# Substitutions in a nanobody against a DUF1801 domain-containing protein

Target, a DUF1801 domain-containing protein from Oscillospiraceae (possibly one domain of it): MKELSEVIYKVKTHPWVARFASEYRFPGWYIDTNGCYGCLLSKYWISVFVNDYDKTLDITVDTIGKSGYLDKNLELETAEDDAALAAIARRLMSQYAEKC

Starting binder, a 122-residue nanobody: QVQLQESGGGLVQAGGSLRLSCAKSGRTINIYAMGWFRQAPGKEREFVAAIRWRDGSTNYADSVKGRFTILRDKGMNTAYLQMNSLEPEDTAVYYCAAIRPGYNITTSGSFWGQGTQVTVSS

The target site spans strands carrying Phe49, Asn51, Asp58, Asp62, Tyr69 to Asn73 and Leu76, with loop residues including Asn34, Asp52 to Asp54 and Thr78. It mixes acidic side chains with greasy ones.

All structures and binding outcomes here are computed predictions, and none comes from an assay. Numbering runs sequentially along each chain, without an antibody numbering scheme. Each mutant is compared with the parent sequence, the best design so far. That is initially the starting binder, which the model cannot place confidently on the target.

## p.Tyr103Trp

How would p.Tyr103Trp change the binder's engagement with the target? Prediction: it weakens engagement.

This enlarges an aromatic side chain in CDR3, the binder's third recognition loop, and removes its hydroxyl. Neither version docks confidently, so contacts cannot explain the result.

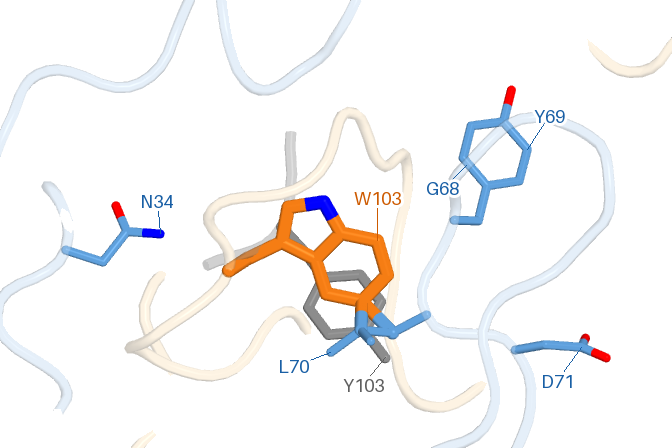
p.Tyr103Trp near target Asn34 and Gly68 to Asp71, old binder overlaid on the new pose, with the old side chain gray, the new orange and target residues blue. In every panel, a dashed line is a polar contact in that particular model; the text goes by what most predictions agree on, which may be fewer bonds.

## p.Gly109His

Is binding better after p.Gly109His, or not? Prediction: it is worse.

Histidine puts a ring where CDR3 had no side chain. It may restrict the loop, but there is no reliable pose to check.

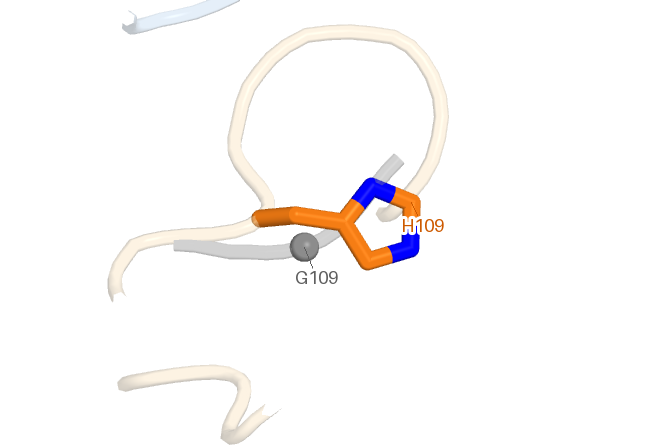
p.Gly109His, old binder overlaid on the new pose, with no target residue close enough to draw.

## p.Gly102Leu

What happens to binding if we go with p.Gly102Leu? Prediction: it gets weaker.

Leucine trades some of CDR3's flexibility for hydrophobic bulk. The binder's placement remains uncertain, leaving the cause open.

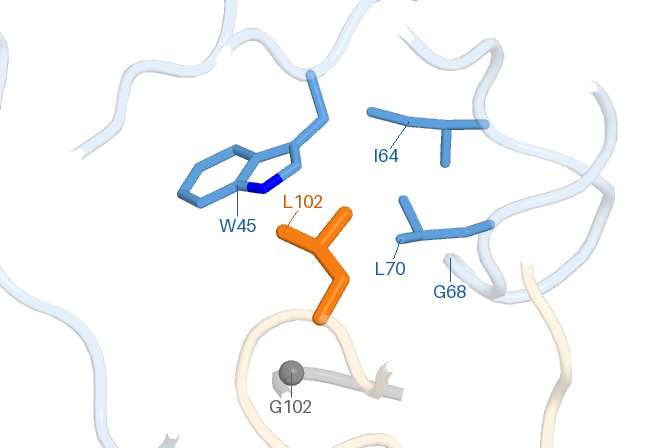
p.Gly102Leu near target Trp45, Ile64, Gly68 and Leu70, old binder overlaid on the new pose.

## p.Ser108Lys

Compared with the parent sequence, does p.Ser108Lys improve binding? Prediction: no, binding declines.

A positive charge in CDR3 might seem suited to an acidic site, yet this one yields no dependable pose.

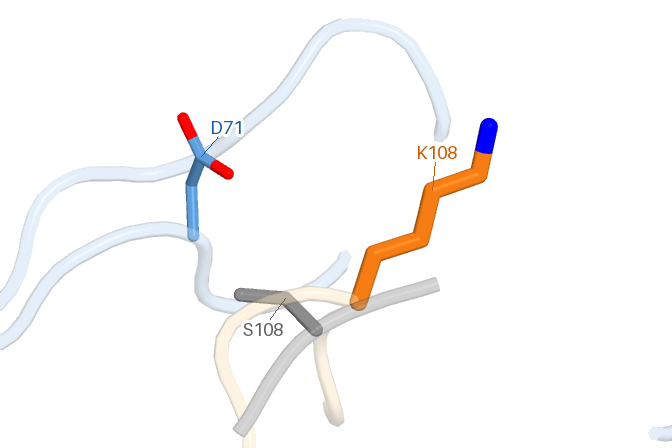
p.Ser108Lys beside target Asp71.

## p.Thr106Ile

How would p.Thr106Ile alter engagement? Prediction: it weakens it.

Isoleucine keeps threonine's branching at this CDR3 position but lacks its hydroxyl. With docking still unresolved, no particular contact can be blamed.

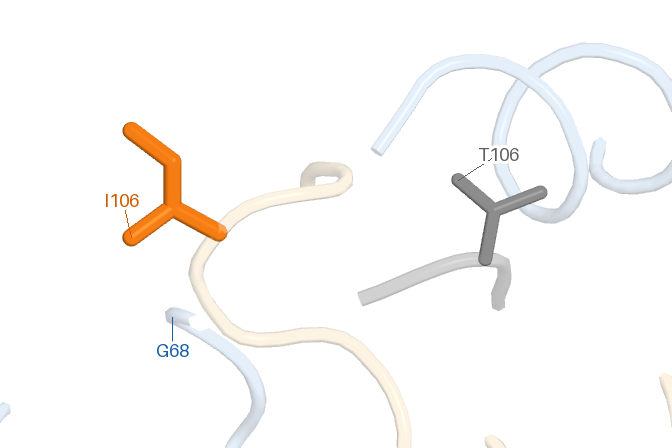
p.Thr106Ile near target Gly68, old binder overlaid on the new pose.

## p.Tyr103Leu

Does p.Tyr103Leu make binding better, or not? Prediction: it makes it worse.

Leucine removes both ring and hydroxyl from this CDR3 position. Again, there is no trustworthy interface to inspect.

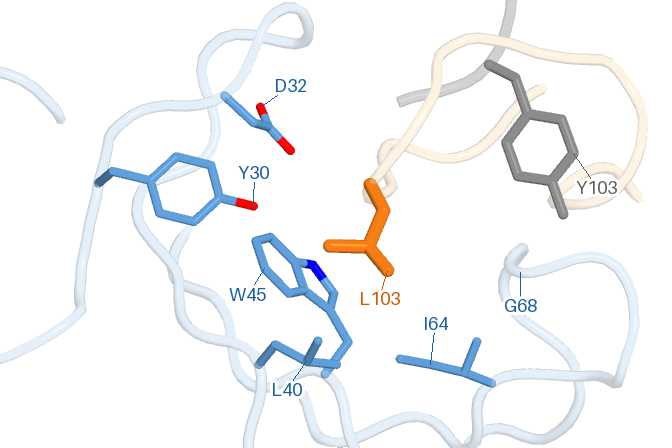
p.Tyr103Leu near target Tyr30, Asp32, Leu40, Trp45, Ile64 and Gly68, old binder overlaid on the new pose.

## p.Thr28Arg

What happens to binding with p.Thr28Arg? Prediction: it improves.

A confident pose now appears. The binder's Arg28, in CDR1, lies against target Tyr53 and hydrogen-bonds through its own backbone to target Asn51. Threonine has that backbone too, so the advantage plausibly comes from arginine's long side chain, which suits an aromatic neighbour. This mutant becomes the parent sequence.

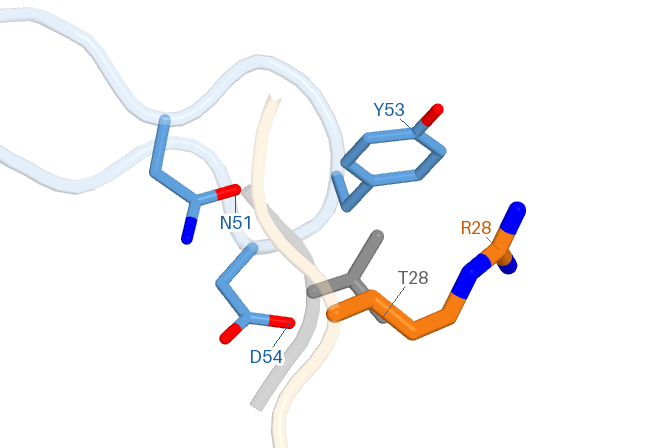
p.Thr28Arg with target Asn51, Tyr53 and Asp54.

## p.Arg27Lys

Does the p.Arg27Lys version bind better than the parent sequence? Prediction: yes, binding improves.

In CDR1, Arg27 forms a salt bridge with target Asp58 and rests against Thr78. Lysine keeps that bridge, adds another to target Asp54, packs against Leu76 and hydrogen-bonds to Thr78. Its compact charged tip may fit better between the aspartates, apparently outweighing a lost salt bridge between binder Arg100 and target Asp62. Lys27 is carried forward.

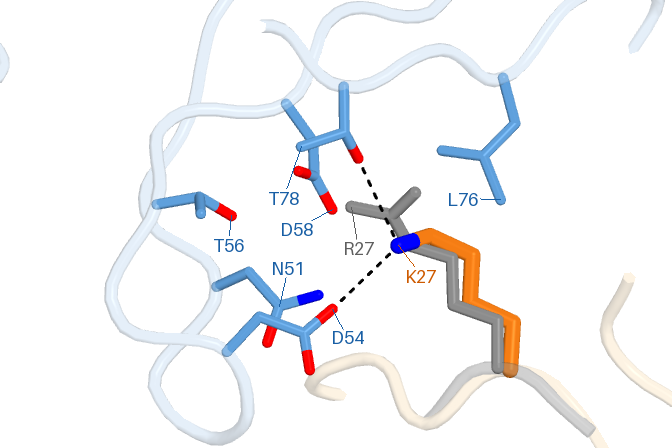
p.Arg27Lys among target Asn51, Asp54, Thr56, Asp58, Leu76 and Thr78.

## p.Asn104Tyr

How would p.Asn104Tyr affect engagement with the target? Prediction: it weakens engagement greatly.

Both asparagine and tyrosine at this CDR3 position contact target Tyr69, so the ring finds no new partner. Binder Lys27 also loses its hydrogen bond to target Thr78, though that hardly explains so large a drop.

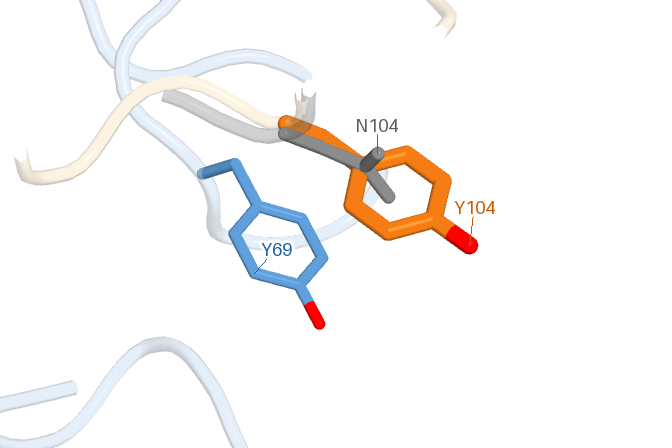
p.Asn104Tyr beside target Tyr69.

## p.Tyr32Lys

Is binding better after p.Tyr32Lys, or not? Prediction: better, yes.

Neither side chain at this CDR1 position touches the target consistently, and binder Tyr103 loses a hydrogen bond to the backbone of target Lys72. The contacts do not explain the gain; an effect on loop shape or longer-range attraction to the acidic site is conceivable. Lys32 joins Lys27 and Arg28 in the parent sequence.

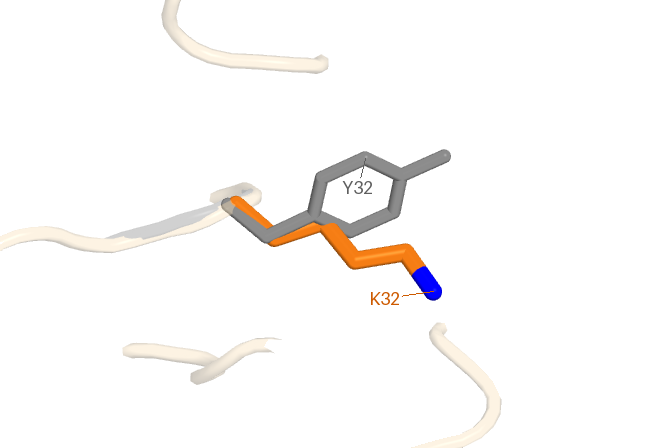
p.Tyr32Lys, with no target residue close enough to draw.

## p.Ile29Asn

What happens to binding if we choose p.Ile29Asn? Prediction: it gets much weaker.

Ile29 in CDR1 makes a hydrophobic contact with target Leu76. Asparagine instead meets target Tyr53, and the pose shifts. Binder Lys27 loses Leu76 as well, along with its salt bridges to Asp54 and Asp58. The isoleucine therefore seems to hold its charged neighbour in position.

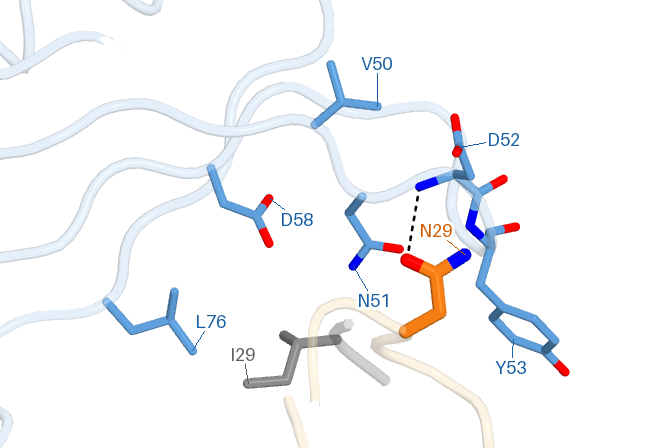
p.Ile29Asn with target Val50 to Tyr53, Asp58 and Leu76.

## p.Gly102Gln

Against the parent sequence, does p.Gly102Gln improve binding? Prediction: no, it declines sharply.

Gly102 in CDR3 forms a backbone-to-backbone hydrogen bond with target Leu70. Glutamine keeps it and also packs against Leu70, while binder Arg100 gains contact with target Thr60. However, binder Pro101 leaves target Asn34. A side chain here may distort the loop at a cost the added contacts cannot repay.

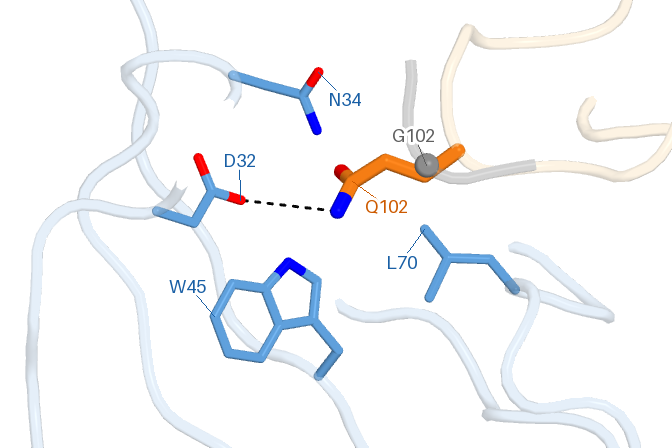
p.Gly102Gln with target Asp32, Asn34, Trp45 and Leu70.

## p.Ser108His

How would p.Ser108His change engagement? Prediction: it weakens it.

Ser108 in CDR3 sits against target Asp71 and hydrogen-bonds to its backbone; histidine retains only the packing. Elsewhere, binder Asn30 loses its bond to the backbone of target Asp52, while binder Arg28 gains one to the backbone of target Tyr53, and Arg100 bonds and packs with target Thr60. The exchange is mixed, but since lysine also fares worse, a small hydroxyl probably suits this spot.

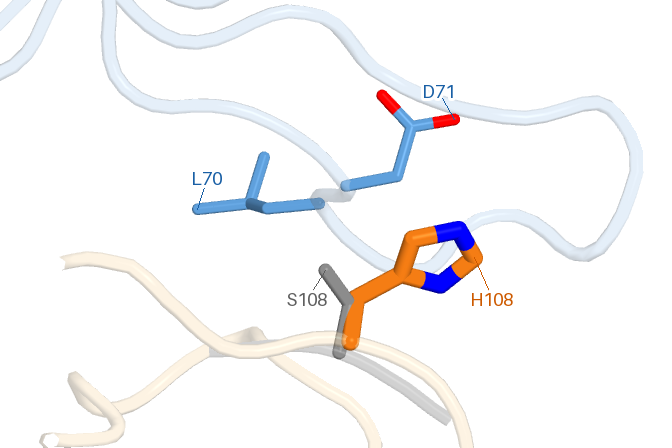
p.Ser108His beside target Leu70 and Asp71.

## p.Gly102Ile

Is binding any better with p.Gly102Ile? Prediction: no, it is far worse.

Isoleucine touches target Asn34 and Leu70 but forfeits glycine's backbone bond to Leu70, and binder Pro101 again leaves Asn34. Glutamine keeps that bond and still suffers, so its loss cannot be the whole story. Taken with leucine, these results suggest that the loop needs glycine's small size or flexibility.

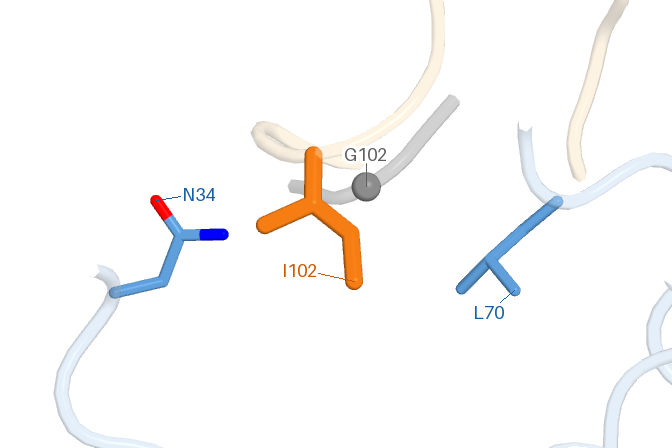
p.Gly102Ile with target Asn34 and Leu70.

## p.Tyr103Met

What does p.Tyr103Met do to binding? Prediction: binding becomes much weaker.

In the parent sequence, this CDR3 tyrosine packs against target Asp62, Leu70, Asp71 and Lys72, and hydrogen-bonds to Asp62 and the backbone of Asn73. With methionine, the model no longer places the binder confidently. A flexible, nonpolar chain presumably cannot replace a flat ring tipped with a hydroxyl.

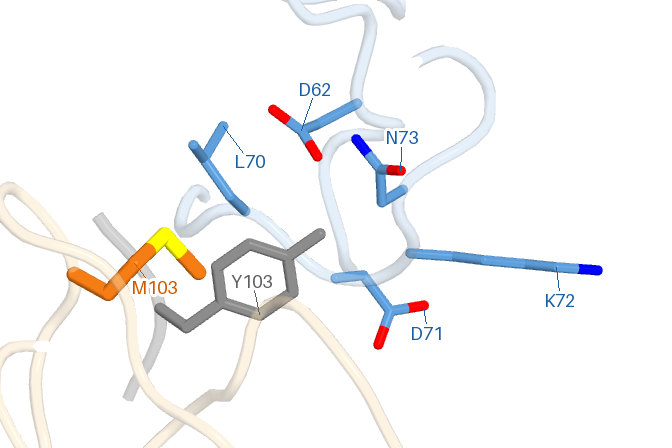
p.Tyr103Met with target Asp62 and Leu70 to Asn73.

## p.Ser110His

Does p.Ser110His bind better than the parent sequence? Prediction: no, binding falls steeply.

Ser110 in CDR3 only grazes target Asn73, yet histidine leaves the binder without a reliable pose. So light a contact does not account for this; there may simply be little room for a ring.

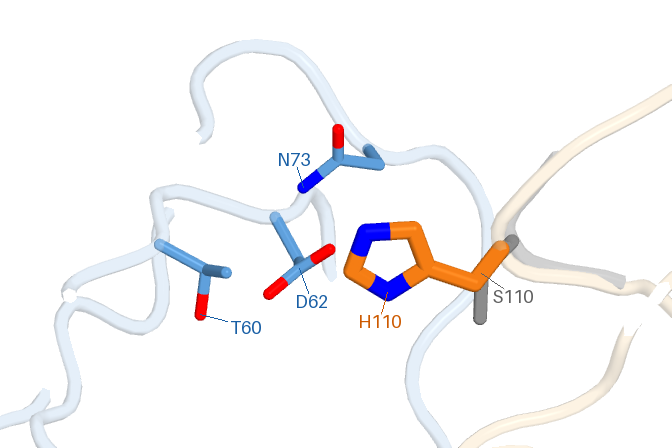
p.Ser110His near target Thr60, Asp62 and Asn73.

## p.Tyr103Asn

How would p.Tyr103Asn change the binder's engagement? Prediction: it weakens it severely.

Asparagine touches target Leu70 and hydrogen-bonds to the backbones of Leu70 and Asp71, but gives up tyrosine's contacts with Asp62, Lys72 and Asn73. Binder Ser108 gains a hydrogen bond to target Asp71 and Ser110 a backbone bond with Asn73, while Pro101 loses Asn34. The new bonds apparently cannot replace tyrosine's reach and packing. Since tryptophan, leucine and methionine also do worse, the ring and hydroxyl probably matter together.

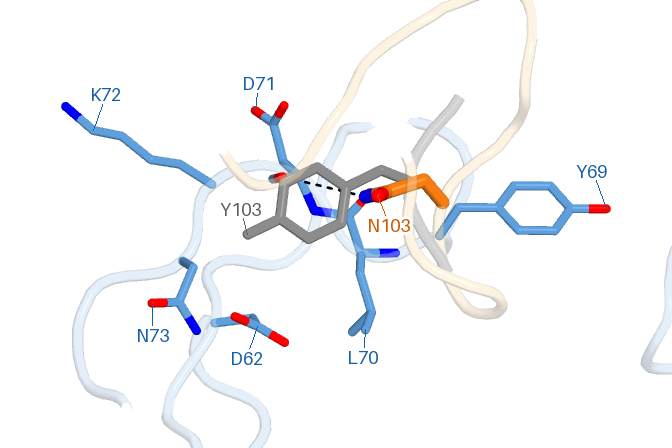
p.Tyr103Asn with target Asp62 and Tyr69 to Asn73.

## p.Gly109Arg

Is binding better after p.Gly109Arg, or not? Prediction: it is far worse.

Gly109 in CDR3 just brushes target Asp71. Arginine could in principle pair with that acid, but the pose becomes uncertain instead. As histidine also does worse here, bulk or lost backbone freedom is a plausible cause.

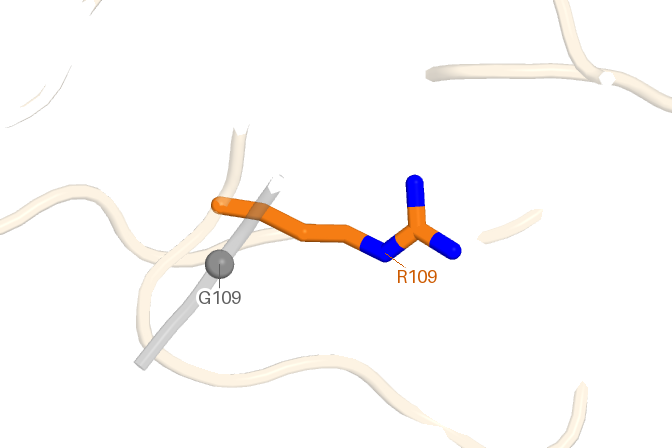
p.Gly109Arg, with no target residue close enough to draw.

## What this target wants from a binder

The best design is p.Arg27Lys/p.Thr28Arg/p.Tyr32Lys, with a confident modelled interface and far better predicted binding than the start.

Final sequence: QVQLQESGGGLVQAGGSLRLSCAKSGKRINIKAMGWFRQAPGKEREFVAAIRWRDGSTNYADSVKGRFTILRDKGMNTAYLQMNSLEPEDTAVYYCAAIRPGYNITTSGSFWGQGTQVTVSS

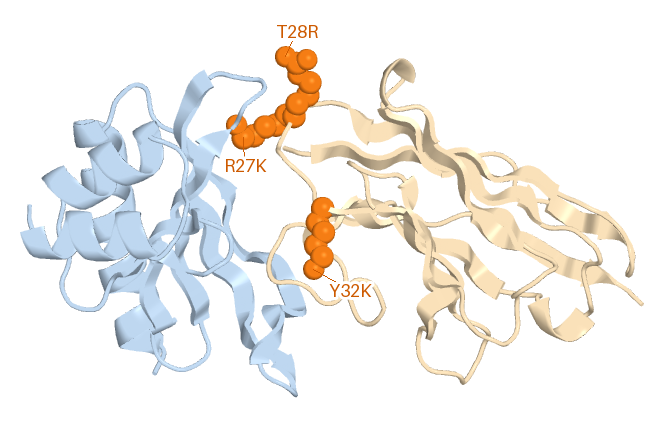
The final complex, target pale blue and binder pale orange, with side chains that differ from the start as orange spheres.

In CDR1, the predictions favor lysine at 27 to bridge target Asp54 and Asp58, arginine at 28 against target Tyr53, and a hydrophobic residue at 29 against target Leu76. Binder Asn30 supplies hydrogen bonds to target Asp52. Lysine is also preferred to tyrosine at 32, for reasons the contacts leave open.

In CDR3, they favor the original residues wherever alternatives are tried. Gly102 pairs its backbone with target Leu70, Tyr103 combines broad packing with hydrogen bonds to target Asp62 and Asn73, and the small Ser108 bonds to the backbone of target Asp71. Around them, binder Arg100 meets target Phe49, Pro101 meets Asn34, Asn104 meets Tyr69, and Phe111 meets Asn73 and Leu76; of these, only Asn104 is tested.

The predictions argue against a polar residue at binder position 29, against replacing Tyr103, and against added bulk at 102, 104 and 108 to 110. Positive charge is favored in CDR1 but not at 108 or 109, and extra contacts appear to be of little use when they disturb those already holding the loops in place.